Q: The target is a helix-turn-helix protein from Hyphomicrobiales, possibly just one domain of it: MTTAAQLAQWRDKAGVTPVQMAAAMGISPAIYADLEAGTLPIEPIHGVAAKWALLRIAVETHDGEIAAMDTELLQLVLAASRLIGRLGDTCG

The starting antibody Fv, numbered sequentially along each chain, is: VH: QVQLVESGPGLVQPSQSLSITCTVSGFSMTYYRMHWVRQSPGKGLEWLGVISSEGETAYNAAFISRLSITKDNSKSQVFFKMNSLQPNDTAVYYCDRGRSPRGRMDYWGQGTLVTVSA VL: DVLMTQSPLSLPVSLGDQASISCRSSQTLLDSDGKTYLEWYLQKPGQSPKLLIYKVSERRYGVPDRFSGSGSGTDFTLKISRVEAEDLGVYYCFQGSHLPYTFGGGTKLEIK

Modelled complex:
Amino acid sequence: MTTAAQLAQWRDKAGVTPVQMAAAMGISPAIYADLEAGTLPIEPIHGVAAKWALLRIAVETHDGEIAAMDTELLQLVLAASRLIGRLGDTCG
Amino acid sequence: QVQLVESGPGLVQPSQSLSITCTVSGFSMTYYRMHWVRQSPGKGLEWLGVISSEGETAYNAAFISRLSITKDNSKSQVFFKMNSLQPNDTAVYYCDRGRSPRGRMDYWGQGTLVTVSA
Amino acid sequence: DVLMTQSPLSLPVSLGDQASISCRSSQTLLDSDGKTYLEWYLQKPGQSPKLLIYKVSERRYGVPDRFSGSGSGTDFTLKISRVEAEDLGVYYCFQGSHLPYTFGGGTKLEIK
């Protein structure tokens, strides 16, 4: 489960502002600020949005370390990449 | 691959203006602050200013009267202009990609030498 | 402007030695947001500076763990536990807590 502390650490390591993180998550800056401060409970959808945001930022910054900060995200990305690679195998 | 390349005039006459273009590739400027730093034997590394991803600027007060930083996101370019150059402005000028907040300048261009003739 | 004073100016070492570089600021780098924006950069001969450490102790991805940063307030230290040839060059501290941002004067790490 994603925590407020985890959310703050991810944003700090990615080096983006709260407004940028909120935009990458698809939520308002006010909602993001409350999630990071711990004054609004983090629901599962916020954790999913945060992992999506890490992936977007990693691609945009050419920095795979950002997507690797969460083990579940990293494993999902690697598994998906292997499945997508099989599409190329069936092309021939 | 992240790349920043400064393109400047090399030699500048005293009292003239300096214009340097930083062309970036391999990343979107949407997430970044873009800094300018210069390096000279007499003064070492000097931070000159920054432009945010949203286009807001902050300048070193020592240069604010003669310095302008702008950008064009569609061309992936950042522009540095400094007026009224003197010989002690001779330095290597760098554009730098910075993460938020503050410095954290994780990629630097190779720099461009600007010499102001005596 | 915040003055950043590094010592020593030159630090001769043998490969494998521990090295310690000091940076002192003329005012506290603890910012109103509770964070300290102290960074370390290495410039190897003929190259641009490269970020090693940000926020006092956070290593940039890919920086070996033999580099460690510490300190608070006005006193900061970069330590290298076992110096390797690739570590030679000039180290700069930098503060982003106060405008204008400022660099230290540098510490040259060189072979004895």

A: All structures and effects described here are computed predictions, and real binding may differ.

Q: Light Y54, in the framework, only grazes the target's K13. What does Y to G at position 54 do?

A: Predicted affinity is lower, and the model cannot place the antibody with confidence. So faint a contact hardly explains this. Glycine may loosen the backbone beside light K55, which forms a salt bridge with the target's D12.

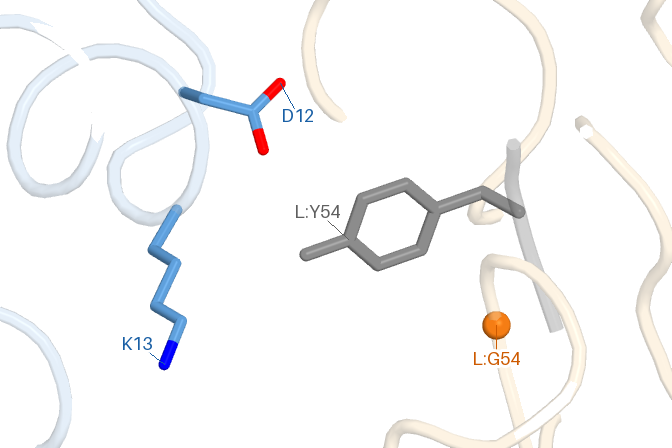
Light Y54G is shown near target D12 and K13, with the old side chain gray, the new one orange and target residues blue. Dashes in these pictures mark polar contacts in a single prediction; some don't hold up in repeat predictions, and the text doesn't count them.

Q: Heavy R99, in CDR-H3, forms a salt bridge with the target's D63 and a hydrogen bond to the backbone of its A14. What about R to F at position 99?

A: The modelled interaction gets much weaker, with no reliable pose. Phenylalanine has neither a charge nor a side-chain hydrogen bond donor, so it probably cannot replace either link.

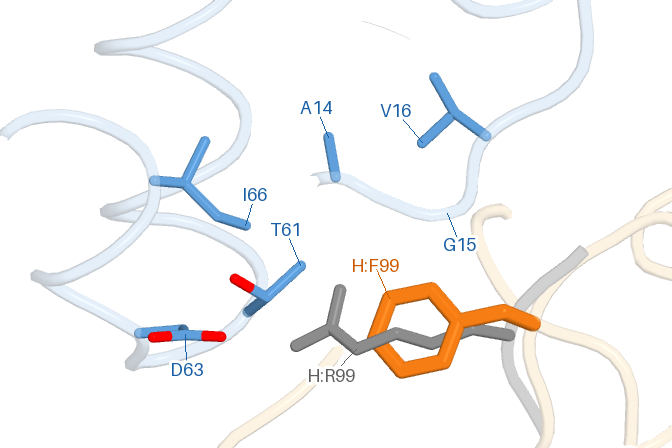
Heavy R99F is laid onto the earlier design's pose, with target A14, G15, V16, T61, D63 and I66.

Q: Heavy G26 brushes the target's H62, and light Y61 rests against its E65. What comes of G to R at heavy position 26 with Y to P at light position 61?

A: Predicted affinity is about the same, so neither mutation is kept. Heavy R26 hydrogen-bonds to H62 through its backbone, and light P61 still lies against E65. Heavy F27 also meets target T61, and heavy S28 makes a backbone hydrogen bond with target E60. These added contacts bring no net gain, though the two mutations could be offsetting each other.

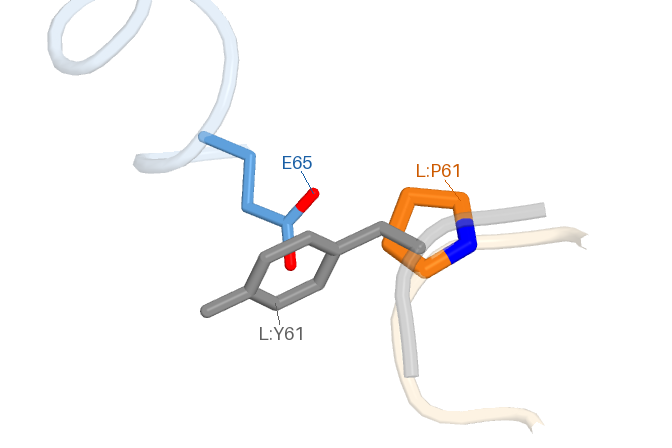
Light Y61P is shown beside target E65.

Q: Heavy R104, in CDR-H3, hydrogen-bonds to the backbone of the target's D12 and K13. How does R to W at position 104 fare?

A: It is expected to reduce affinity, and the pose becomes uncertain. Those target residues lie at the end of a helix, where exposed carbonyls suit arginine's positive, hydrogen-donating tip. A rigid indole probably cannot reach them the same way.

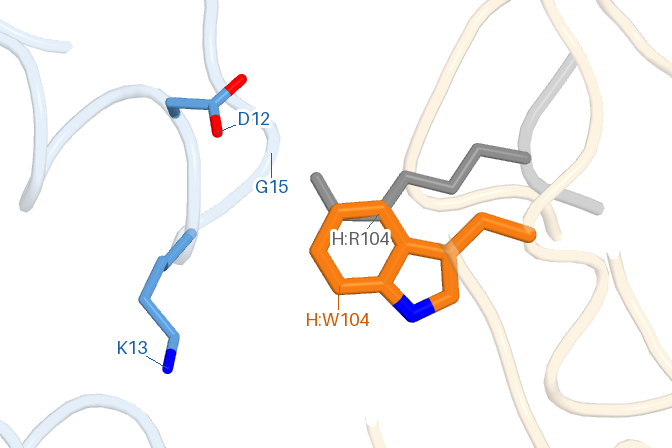
Heavy R104W is shown with target D12, K13 and G15.

Q: Heavy Y32, in CDR-H1, leans on the target's T61, while light D31 has no stable target contact. What happens with Y to S at heavy position 32 and D to A at light position 31?

A: The modelled interaction gets stronger, and both mutations enter the working design. Neither new residue holds a steady contact. Heavy F27 now meets target T61, and heavy S28 lies against target E60 with a backbone hydrogen bond, while heavy S100 loses its backbone bond to target G15.

Removing the ring may let CDR-H1 settle differently, but similar contacts appear in the heavy G26R, light Y61P variant without a benefit. The cause is unclear, and neither mutation can be credited alone.

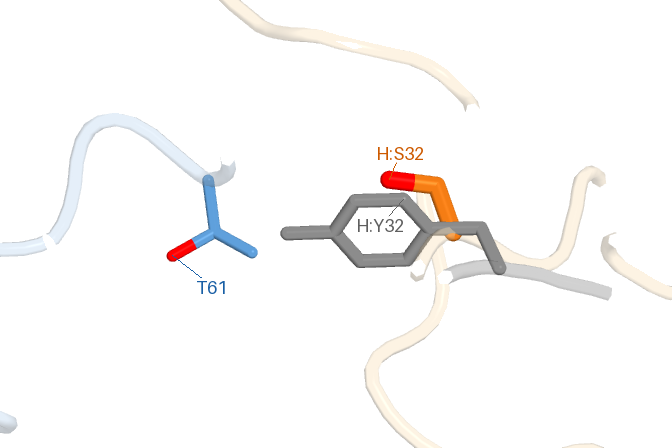
Heavy Y32S is shown beside target T61.

Q: Heavy Y31 nestles among the target's V16, Q20, I57, E60 and T61, and heavy R99 still holds target A14 and D63. What about Y to S at position 31 with R to N at position 99?

A: Predicted affinity is far lower, and no dependable pose emerges. Serine is probably too small to cover the tyrosine's patch, and asparagine cannot form a salt bridge. This variant cannot separate the two effects.

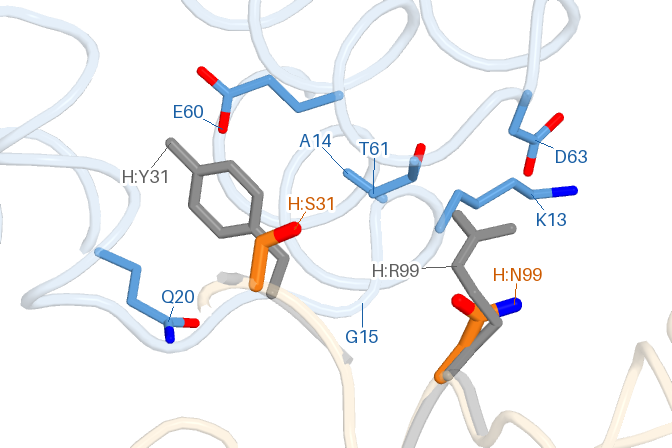
Heavy Y31S and R99N are laid onto the earlier design's pose, with target K13, A14, G15, Q20, E60, T61 and D63.

Q: Back at light Y54, with its faint touch on the target's K13, what does Y to Q at position 54 do?

A: The modelled interaction is essentially unchanged, and tyrosine stays. Glutamine makes no lasting target contact, so the ring seems dispensable. That fits the idea that glycine's cost comes from flexibility or from having no side chain at all.

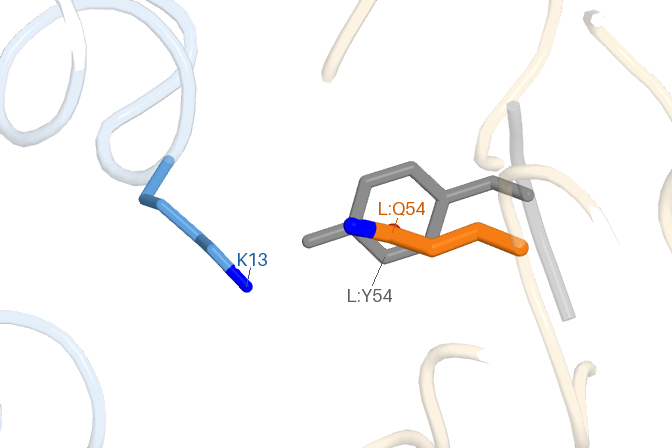
Light Y54Q is shown near target K13.

Q: Heavy S53, in CDR-H2, hydrogen-bonds to the target's Q20. What follows from S to W at position 53?

A: Little change in affinity is expected, and serine is retained. Tryptophan finds no steady contact, and neighboring heavy E54 also loses a hydrogen bond to Q20. These bonds may contribute little, as is common where water competes for polar groups.

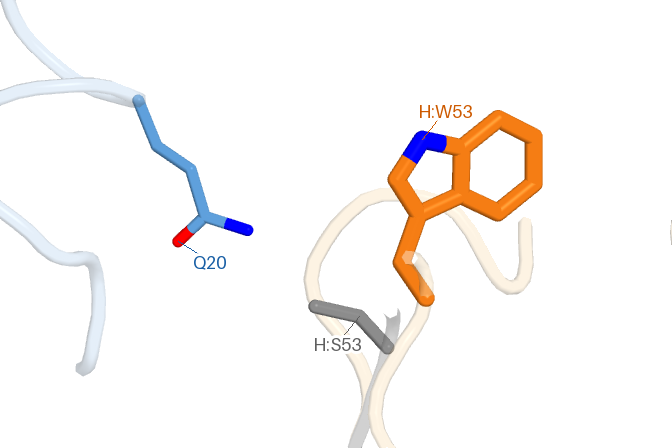
Heavy S53W is shown near target Q20.

Q: In the working design, heavy R104 hydrogen-bonds to the backbone of the target's K13. What about R to E at position 104?

A: This is expected to reduce affinity sharply, and the model settles on no trustworthy pose. Glutamate cannot donate that bond, and it brings negative charge toward backbone carbonyls and the target's acidic D12. That may be why it does worse than neutral tryptophan.

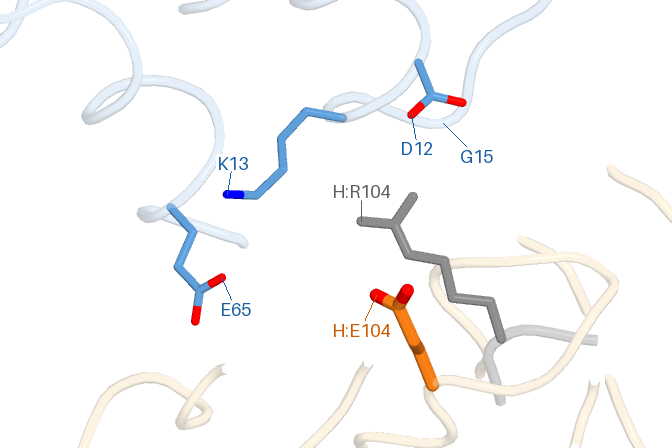
Heavy R104E is shown with target D12, K13, G15 and E65.

Q: Heavy Y31 covers the patch around the target's V16 and I57, and heavy R99 links its A14 and D63. How does Y to T at position 31 do with R to N at position 99?

A: The modelled interaction is much weaker, and the placement is unreliable. Threonine has a methyl group that serine lacks, but offers far less surface than tyrosine. With the arginine also gone, the blame again cannot be divided.

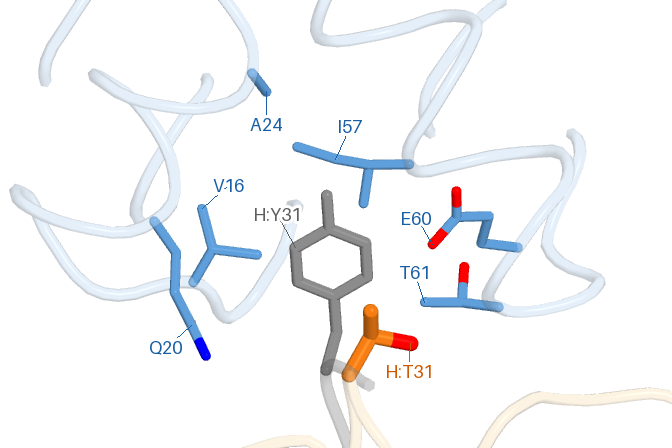
Heavy Y31T is laid onto the earlier design's pose, with target V16, Q20, A24, I57, E60 and T61.

Q: What about R to E at heavy position 99, where arginine pairs with the target's D63 and bonds to the backbone of its A14?

A: Predicted affinity is much lower, with no well-defined pose. The mutation probably turns attraction into repulsion, since the target's D63 and nearby E65 are both acidic.

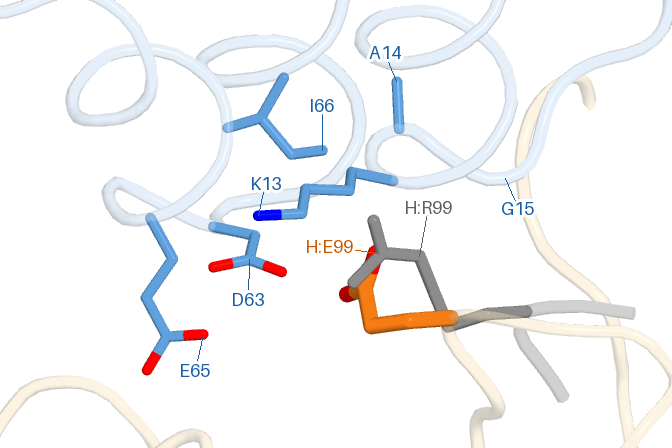
Heavy R99E is shown with target K13, A14, G15, D63, E65 and I66.

Q: And R to N at heavy position 99 alone, replacing the same partner of target A14 and D63?

A: Here too the modelled interaction gets far weaker, and the pose is uncertain. Asparagine can donate hydrogen bonds but is short and neutral, so this site appears to need arginine's reach, its charge or both. This mutation alone could account for both double variants containing it, which leaves the importance of heavy Y31 unsettled.

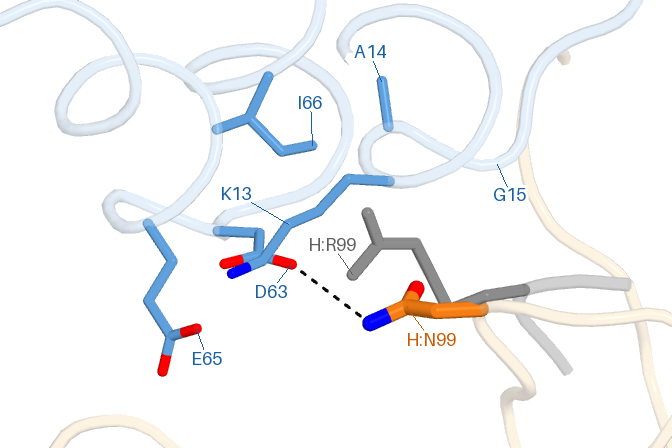
Heavy R99N is shown with target K13, A14, G15, D63, E65 and I66.

Q: Heavy T30, in CDR-H1, now only skims the target's Q20 and E60. What does T to Y at position 30 do?

A: It is expected to enhance affinity and joins the working design. The tyrosine lies against Q20 and hydrogen-bonds to it through its own backbone, while heavy E54 loses its bond to Q20. The broad ring probably covers this helix surface better than threonine does.

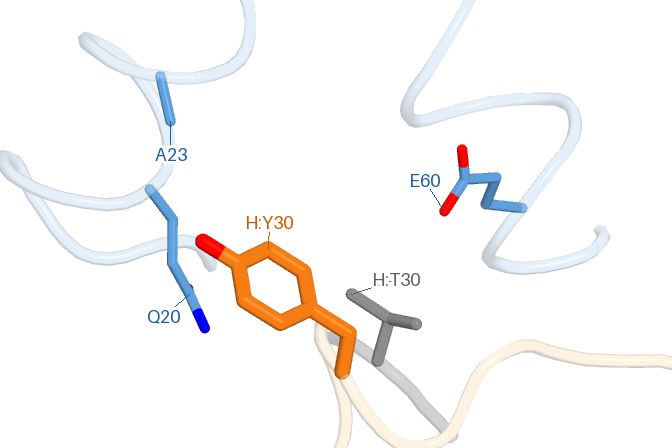
Heavy T30Y is shown with target Q20, A23 and E60.

Q: Heavy S32 has no stable contact with the target. What about S to R at position 32?

A: Predicted affinity is much higher, and the mutation is carried forward. The arginine forms a salt bridge with target D63, hydrogen-bonds to the backbone of target A14 and G15, and rests against target T61. Heavy R97 also gains a salt bridge with D63. Heavy R99 shifts its backbone partner from A14 to target K13 and adds a salt bridge with target E65.

Arginine probably suits this spot because it reaches both the carboxylate and the backbone carbonyls, which neither tyrosine nor serine does.

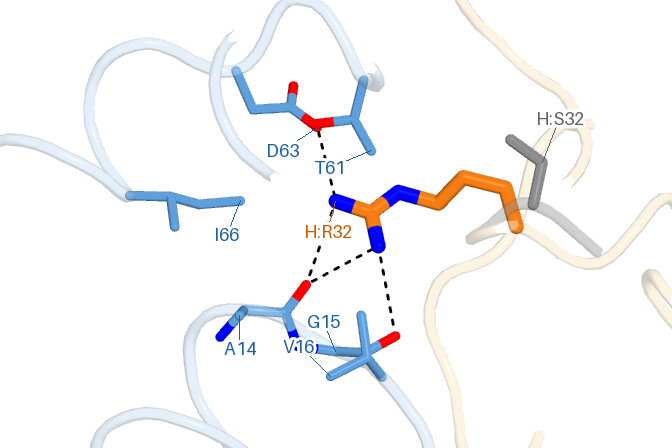
Heavy S32R is shown with target A14, G15, V16, T61, D63 and I66.

Q: Heavy R97, at the base of CDR-H3, pairs with the target's D63 and hydrogen-bonds to the backbone of its T61. What comes of R to L at position 97?

A: The modelled interaction gets much weaker, so arginine stays. Leucine makes no steady contact, heavy R32 loses its bond to target G15, and heavy S28 no longer nestles against target E60. R97 therefore seems both to grip the target and to steady CDR-H1.

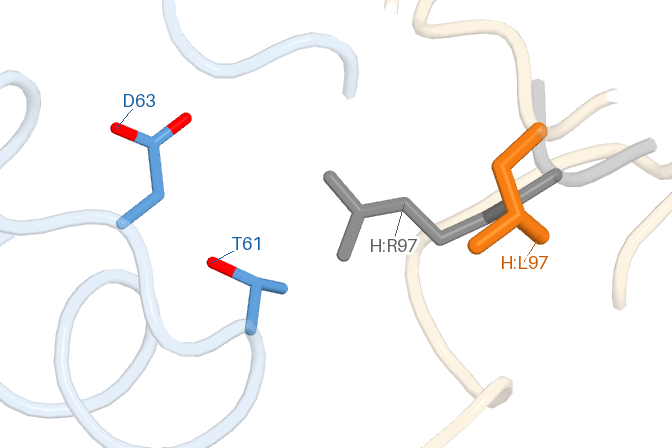
Heavy R97L is shown with target T61 and D63.

Q: Which design comes out best overall?

A: It carries heavy T30Y, heavy Y32R (reached by way of serine) and light D31A. Its predicted affinity is far higher than at the start, and its interface is confidently modelled. The sequence is: VH: QVQLVESGPGLVQPSQSLSITCTVSGFSMYYRRMHWVRQSPGKGLEWLGVISSEGETAYNAAFISRLSITKDNSKSQVFFKMNSLQPNDTAVYYCDRGRSPRGRMDYWGQGTLVTVSA VL: DVLMTQSPLSLPVSLGDQASISCRSSQTLLASDGKTYLEWYLQKPGQSPKLLIYKVSERRYGVPDRFSGSGSGTDFTLKISRVEAEDLGVYYCFQGSHLPYTFGGGTKLEIK

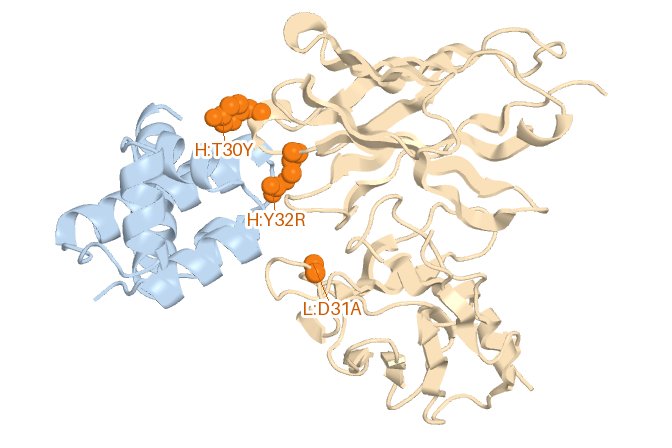
The whole final complex is shown with the target pale blue, the binder pale orange and side chains that differ from the start as orange spheres.

Q: What does this target want from a binder?

A: The predictions favor long, positive hydrogen bond donors. Arginines at heavy positions 32, 97 and 99 converge on the target's D63. Together with heavy R104, they also bond to the target's backbone at D12 through G15 and at T61.

Beside that cluster, the predictions favor tyrosine at heavy position 30, against target Q20. Heavy Y31 covers the patch around target V16 and I57, though it is never varied alone. Light K35 and K55 pair with target D12, and light E58 with target K13, but their contributions are untested. Heavy position 53 and light position 54 appear more tolerant.

The predictions argue against glycine at light position 54, leucine at heavy position 97, and neutral or acidic replacements for heavy R99 and R104.